Mutations in a nanobody against a Paenibacillus DUF6188 family protein

The target was a DUF6188 family protein from Paenibacillus, or possibly one domain of it: MQRNTSNINFVSVIGQKVNEINRMYPILILDDGHLTIECPWRLRKGNRVIVGQPETKIEDKKDKAFLEFEEALVGNTIKDIIHYEDISDLSVAFDGDVYLDLFHDSSWYEGWQLQGPGSFFVVSTPGGGYSHWKED

The starting binder was a nanobody (VHH) of 118 residues: QVKLEESGGGLVQAGGSLRLSCAASGRIFKIFPMGWFRQTPGKERELVAAIDRGSGRTHYADSVKGRFTISRDNAKSTVYLQMNSLKPEDTAVYYCAALLNLGRPIYWGPGTQVTVSS

Here is the predicted structure of the unmutated complex.
């Protein structure tokens, strides 16, 4: 099954490094931008799930879950980004065969926000749409 | 680690002026809108002023509009609050903050005391 990807040009975000992670949402703090995650997510290496959002919702598992998340991503570099325009799922590829998948799941809340250099900004909107600003 | 640090607080007479500075780590300054909050004893911190991460848009609490000006110096990764026509009710601890959506603070400075005597 093939899903349509959006026409968003992610070239200015590709090559950004993750410098630190704020666990609150979480937020990936990039060289010049951020990825704020307020929707379900999973972290993979290839086709194997390393850690997902459910582990962060369990009090005695959340610290380990965030450590695994941070160990895979802090210092890593964005290699590619795929935005599925049908419902605004996002897949972010990093070096080392590492992938972060975000799933927009709310009719009421925003799911994720991606800010890059200059005026680049994309947000998944309630219901699975999106809004985007081009770097030009 | 300290990501934001305020300076410029102190004691001033009513009608006077002060300028607060907030030095931010370059990455935090570059990525997020910045704001100033203030807190008096027994009350929650309240937003005083905010400025977006570009050159641009500002927002002010009604109680300070026309008297306070937020600005930024991108070369120094510093945000300022110019406070003019100060009143005793402006007495508070002033905090610099980095903001997320809808003015939600995610990083705070340690705060600086401003005291306005009558």
């Amino acid at each position: 099954m093939q899903r349509n990807t959006s026409n968003i040009n992610f070239v200015s975000v590709i090559g950004q490094k993750v410098n630190e992670i704020n666990r609150m949402y979480p937020i990936l703090i990039l060289d010049d931008g951020h990825l704020t995650i307020e929707c379900p997510w999973r972290l993979r290496k290839g086709n194997r799930v390393i850690v997902g959002q459910p582990e962060t919702k369990i009090e005695d598992k959340k610290d380990k879950a965030f450590l695994e998340f941070e160990e895979a991503l802090v210092g890593n570099t964005i290699k590619d980004i795929i935005h599925y325009e049908d419902i605004s799922d996002l897949s972010v590829a990093f070096d080392g065969d590492v992938y972060l998948d975000l799933f927009h799941d709310s009719s009421w809340y925003e799911g994720w926000q991606l800010q890059g250099p200059g005026s680049f900004f994309v947000v998944s909107t309630p219901g699975g749409g999106y809004s985007h600003w081009k770097e030009d | 680690q300290v990501k934001l640090e305020e300076s410029g607080g102190g004691l001033v007479q009513a009608g006077g002026s002060l300028r607060l500075s907030c030095a931010a780590s370059g990455r935090i300054f570059k990525i997020f809108p910045m704001g100033w909050f203030r807190q008096t004893p027994g009350k929650e911190r309240e937003l005083v002023a905010a400025i977006d991460r570009g050159s641009g848009r500002t927002h002010y609490a009604d109680s300070v509009k026309g008297r306070f000006t937020i600005s930024r110096d991108n070369a120094k990764s510093t945000v300022y609050l110019q406070m003019n026509s100060l009143k005793p009710e402006d007495t508070a601890v002033y905090y610099c903050a980095a903001l997320l959506n809808l003015g939600r603070p995610i990083y705070w400075g340690p705060g600086t005391q401003v005291t306005v005597s009558s």

The site lay across the target's strands and adjoining loops. In binder CDR1, Arg27 hydrogen-bonded to target Asn19 and lay against Ile29, Lys30 formed a salt bridge with target Asp32, and Ile31 and Phe32 together covered target Ile29, Gly33 and His34. Binder Arg53, in CDR2, reached target Asp32, Gln115, Gly116 and Gly118. In CDR3, binder Asn101, Arg104 and Ile106 met target Gln113, Glu38 and Tyr25, respectively.

All structures and binding outcomes here were computed, and none came from an assay. Residues were numbered sequentially along each chain, without an antibody scheme. Each design was made from, and compared with, the best so far, called the template.

The mutation p.Tyr107Gln was predicted to make the binder inferior to the starting template. Binder Tyr107, in CDR3, had only grazed target Asn22 and Ile29, and the glutamine variant could not be placed reliably. Such light contacts explained little, though the aromatic ring may have helped support the loop.

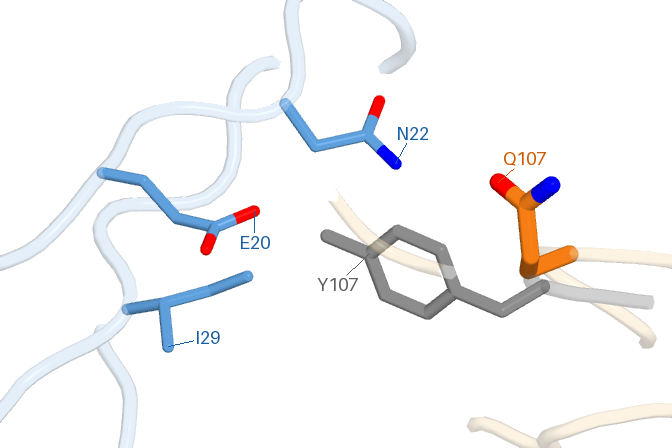
The p.Tyr107Gln mutation, with the old side chain in gray, the new one in orange, and target Glu20, Asn22 and Ile29 in blue. Throughout, dashed lines are the polar contacts of just the one model drawn; a bond that most other predictions lack is treated as absent in the text.

With p.Leu100Arg, the binder was expected to be a far looser partner. Binder Leu100, in CDR3, had made glancing contact with target His34 and Thr36, and no dependable pose emerged for arginine. A long, charged side chain may have found neither room nor a compensating charge there.

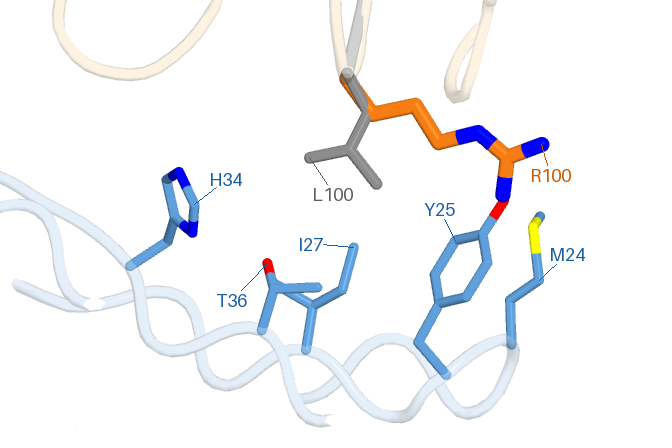
The p.Leu100Arg variant laid onto the template's pose, with target Tyr25, Ile27, His34 and Thr36.

Another design carried p.Leu100Met, and the computed outcome was a decline in binding. What replaced leucine's faint contact with target His34 and Thr36 was unclear, since the pose was uncertain. Methionine was tolerated better than arginine, suggesting that hydrophobicity mattered but that a flexible, unbranched chain could not stand in for leucine.

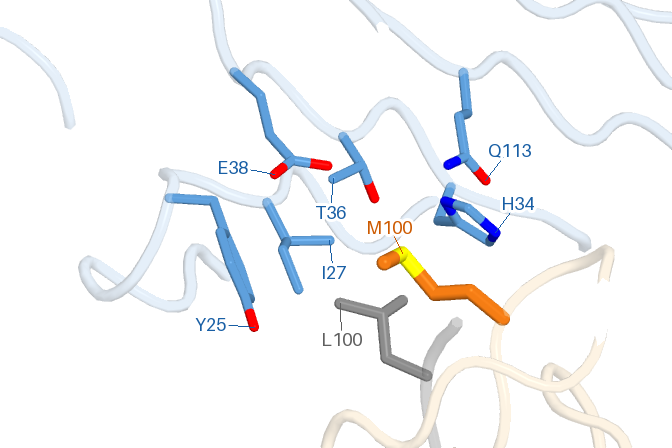
The p.Leu100Met mutation, with target Tyr25, Ile27, His34 and Thr36.

The prediction for p.Phe32Tyr was a much worse binder. In CDR1, binder Phe32 had rested against target Ile29 and His34, whereas the variant had no trustworthy placement. Tyrosine added only a hydroxyl, so crowding or the cost of burying a polar group was a plausible cause.

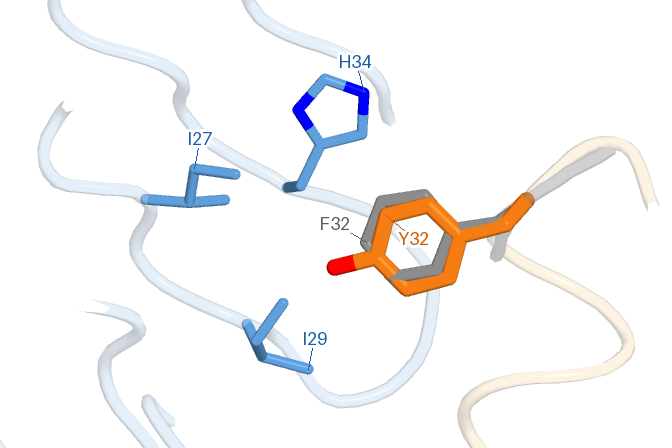
The p.Phe32Tyr variant laid onto the template's pose, with target Ile27, Ile29 and His34.

The p.Phe32Pro variant was predicted to lose a great deal of affinity. It removed the ring that had met target Ile29 and His34, and its binding mode was unresolved. Proline may also have distorted the CDR1 backbone. Together with the tyrosine result, this suggested a patch closely suited to phenylalanine.

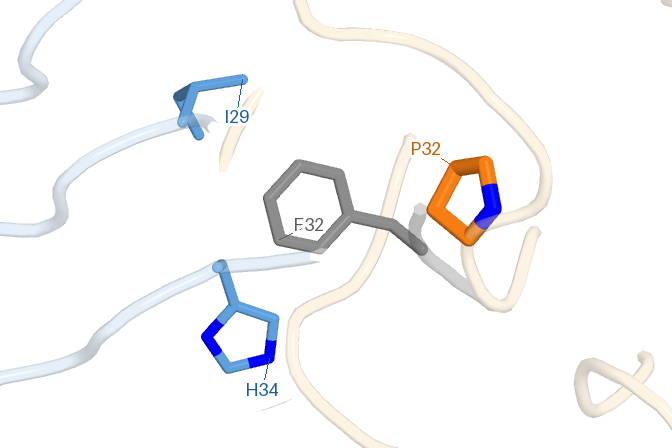
The p.Phe32Pro variant laid onto the template's pose, with target Ile29 and His34.

In modelled binding, p.Ile31Phe made the binder far inferior to the template. Binder Ile31 had sat against target Gly33 and His34, and the variant could not be positioned with confidence. Packing against glycine meant lying close to the target's backbone, which probably left little space for a ring.

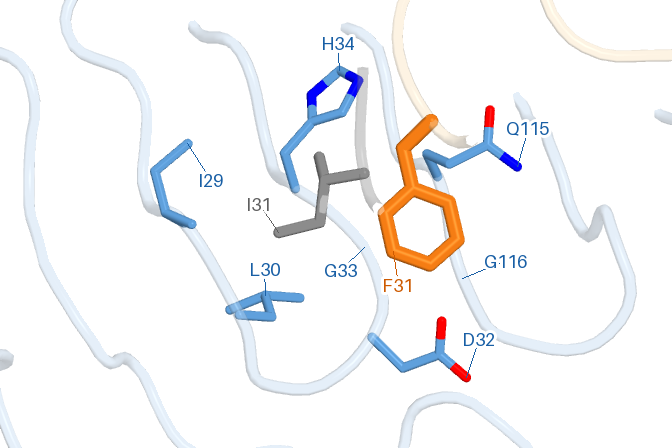
The p.Ile31Phe mutation, with target Gly33, His34 and Gln115.

Introducing p.Ile31Leu gave a binder expected to hold the target more loosely. No reliable pose showed whether contact with target Gly33 and His34 survived. Since leucine matched isoleucine in size and differed in branching, shape appeared to matter at this position.

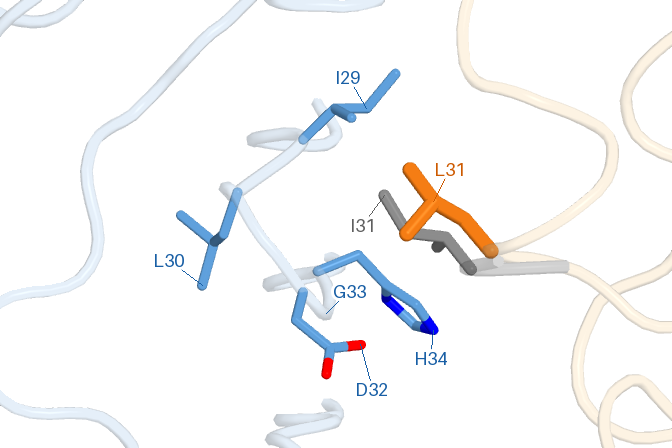
The p.Ile31Leu mutation, with target Ile29, Gly33 and His34.

The next mutation was p.Lys30Arg, and the computed outcome was an improvement in binding. Binder Lys30 had lain against target Asp32 and formed a salt bridge with it. Arginine kept the bridge and added a hydrogen bond to the backbone of target Asp31, while binder Ile106 gained contact with target Ile27. The broad guanidinium group probably suited this acidic loop by engaging side chain and backbone at once. This design became the template.

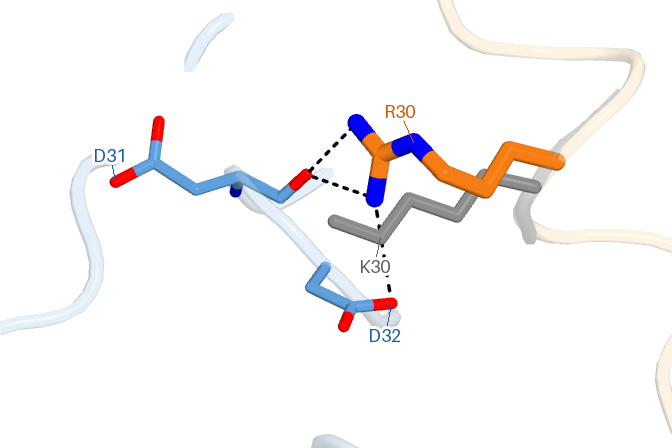
The p.Lys30Arg mutation, with target Asp31 and Asp32.

For p.Ile31Val, the prediction was a worse binder than the Arg30 template. Valine still lay against target Gly33 and His34, but lacked the backbone hydrogen bond that binder Ile31 made to target Gln115 in this template. Binder Tyr107 also lost a hydrogen bond to target Glu20. Shortening the side chain by one carbon may have altered how the whole nanobody sat.

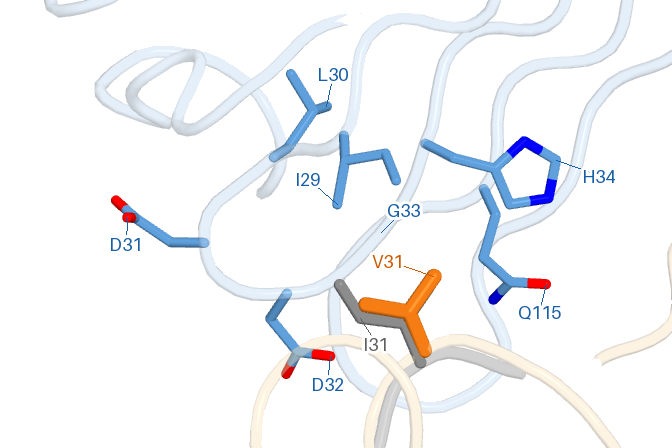
The p.Ile31Val mutation, with target Gly33, His34 and Gln115.

The p.Ile31Phe variant, now made with Arg30 present, was predicted to lose much of the template's affinity. Isoleucine's packing against target Gly33 and His34 and its backbone bond to Gln115 gave way to an uncertain pose. Arginine next door evidently did not make the larger residue acceptable.

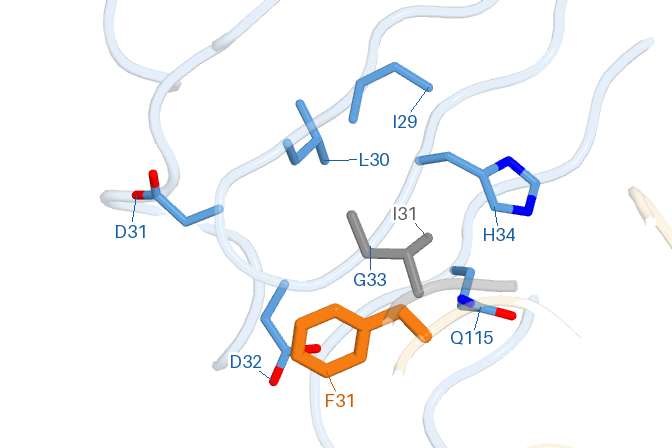
The p.Ile31Phe variant laid onto the Arg30 template's pose, with target Gly33, His34 and Gln115.

By prediction, p.Tyr107Leu left the binder far inferior to the template. Here binder Tyr107 had hydrogen-bonded to target Glu20 and leaned against Asn22, and the variant had no convincing placement. Leucine offered neither a hydroxyl nor a flat ring, which probably made it a poor match for these polar residues.

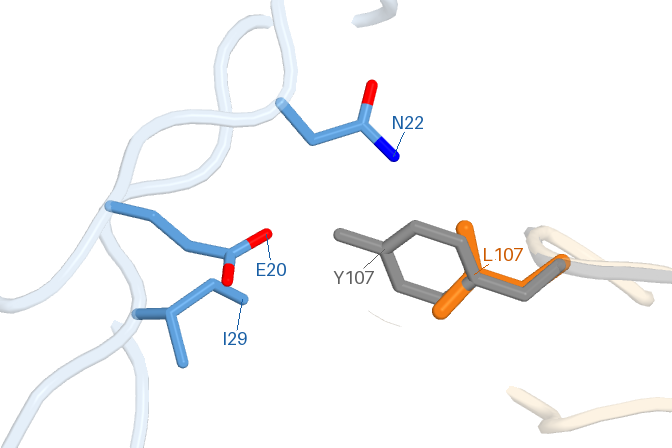
The p.Tyr107Leu variant laid onto the template's pose, with target Glu20, Asn22 and Ile29.

With p.Leu100Phe, the target was expected to find the binder a much looser partner. In this template, binder Leu100 nestled among target Tyr25, Ile27 and Thr36. The variant's pose was unreliable, but a rigid ring may have been too bulky for that space. As with methionine, being hydrophobic seemed insufficient.

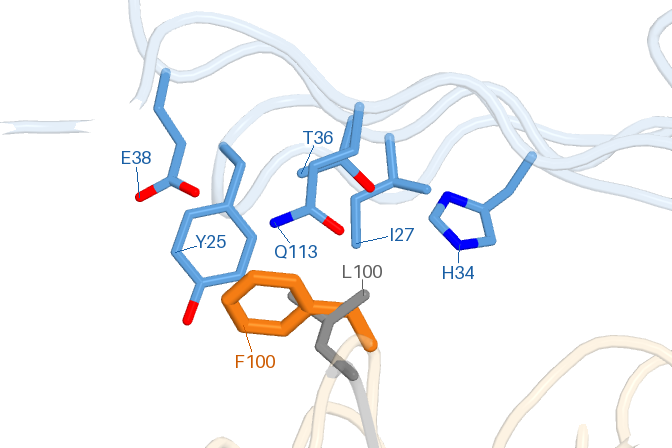
The p.Leu100Phe mutation, with target Tyr25, Ile27 and Thr36.

A further design carried p.Ile106Thr, and modelled binding declined. Binder Ile106 had packed against target Ile27, whereas threonine hydrogen-bonded to target Asn22 through both backbone and side chain. The polar bonds apparently did not repay the lost hydrophobic contact, perhaps because they largely replaced bonds to water.

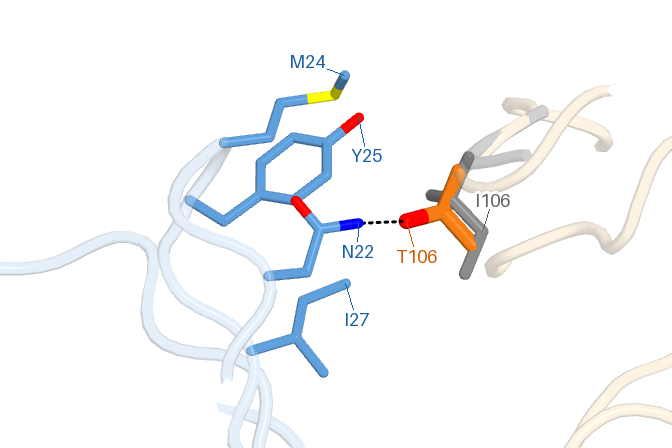
The p.Ile106Thr mutation, with target Asn22, Tyr25 and Ile27.

The computed verdict on p.Tyr107Val was a far worse binder. Valine's side chain could not reproduce tyrosine's hydrogen bond to target Glu20 and was probably too short to cover Asn22, though no firm pose showed this. Like glutamine and leucine, it pointed to a need for tyrosine's combination of ring, reach and polar tip.

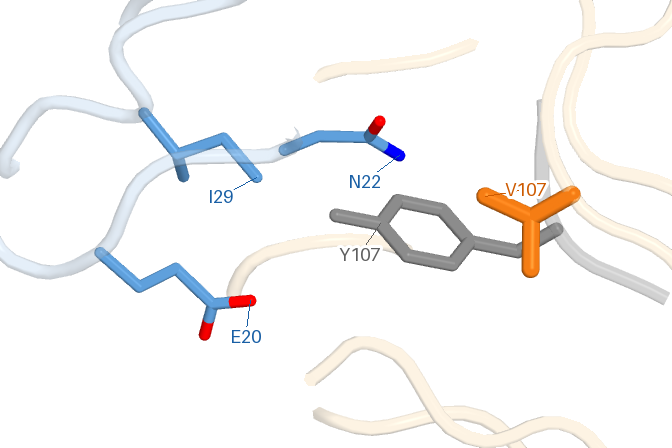
The p.Tyr107Val mutation, with target Glu20, Asn22 and Ile29.

The p.Ile106Asn variant was predicted to suffer a large loss of affinity. It put an amide where binder Ile106 had met target Ile27, and the resulting complex was poorly defined. Threonine's smaller penalty fitted a preference for a hydrophobic, beta-branched residue, since it kept some of that character and asparagine did not.

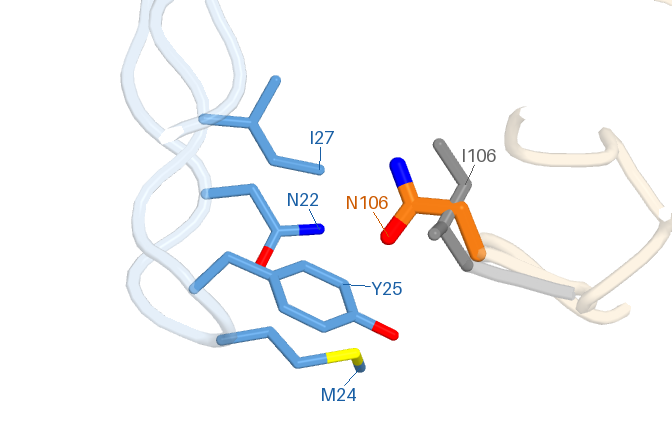
The p.Ile106Asn variant laid onto the template's pose, with target Asn22, Tyr25 and Ile27.

The mutation p.Gly54Ile was predicted to make the binder superior to the template. Binder Gly54, in CDR2, had made no lasting contact with the target, whereas isoleucine reached target Ser119. Binder Arg104 also came to rest against target Tyr25. The added side chain probably extended the buried surface at the rim of the site, and the mutation was kept.

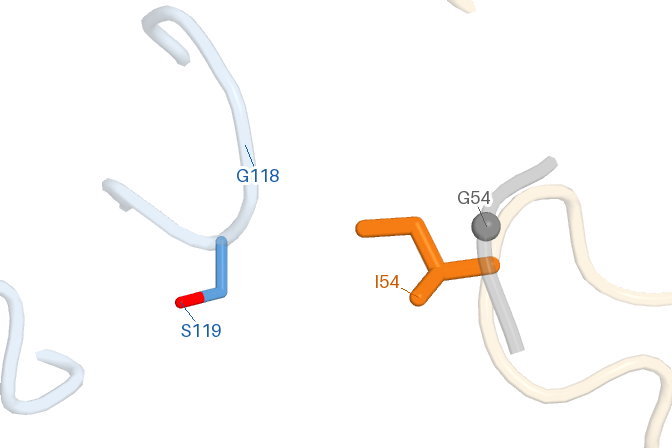
The p.Gly54Ile mutation, with target Gly118 and Ser119.

The best design overall combined p.Lys30Arg and p.Gly54Ile. It was predicted to bind far better than the starting nanobody, although confidence in its modelled interface was only moderate.

Its sequence was: QVKLEESGGGLVQAGGSLRLSCAASGRIFRIFPMGWFRQTPGKERELVAAIDRISGRTHYADSVKGRFTISRDNAKSTVYLQMNSLKPEDTAVYYCAALLNLGRPIYWGPGTQVTVSS

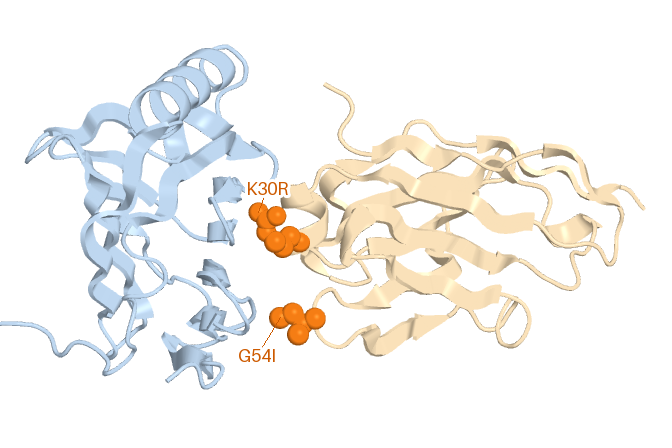
The whole final complex, with the target in pale blue, the binder in pale orange, and the side chains from p.Lys30Arg and p.Gly54Ile as orange spheres.

The predictions favored a closely fitted hydrophobic centre. Binder Ile31 and Phe32 covered target Ile29, Gly33 and His34, while binder Leu100 and Ile106 met target Tyr25 and Ile27 in the final model. Every replacement tried at these positions lowered predicted binding, even the conservative ones. The changes to avoid were aromatic bulk at binder positions 31 and 100 above all, along with charge at 100, a hydroxyl or proline at 32, and polar residues at 106.

Around that centre, the predictions favored long side chains able to donate hydrogen bonds to acidic groups. Arginine was preferred to lysine at binder position 30, facing target Asp31 and Asp32. Tyrosine was preferred to glutamine, and strongly to aliphatic residues, at binder position 107, facing target Glu20 and Asn22. The final model also paired binder framework Lys3 with target Glu20, binder Arg27 with target Asn19 and Ile29, binder Arg53 with target Gln115 and Gly118, and binder Arg104 with target Glu38 and Tyr25, though no mutation tested these. Overall, the predictions favored keeping the central side chains intact and adding contact with the target's loops, through arginine at binder position 30 and isoleucine at 54.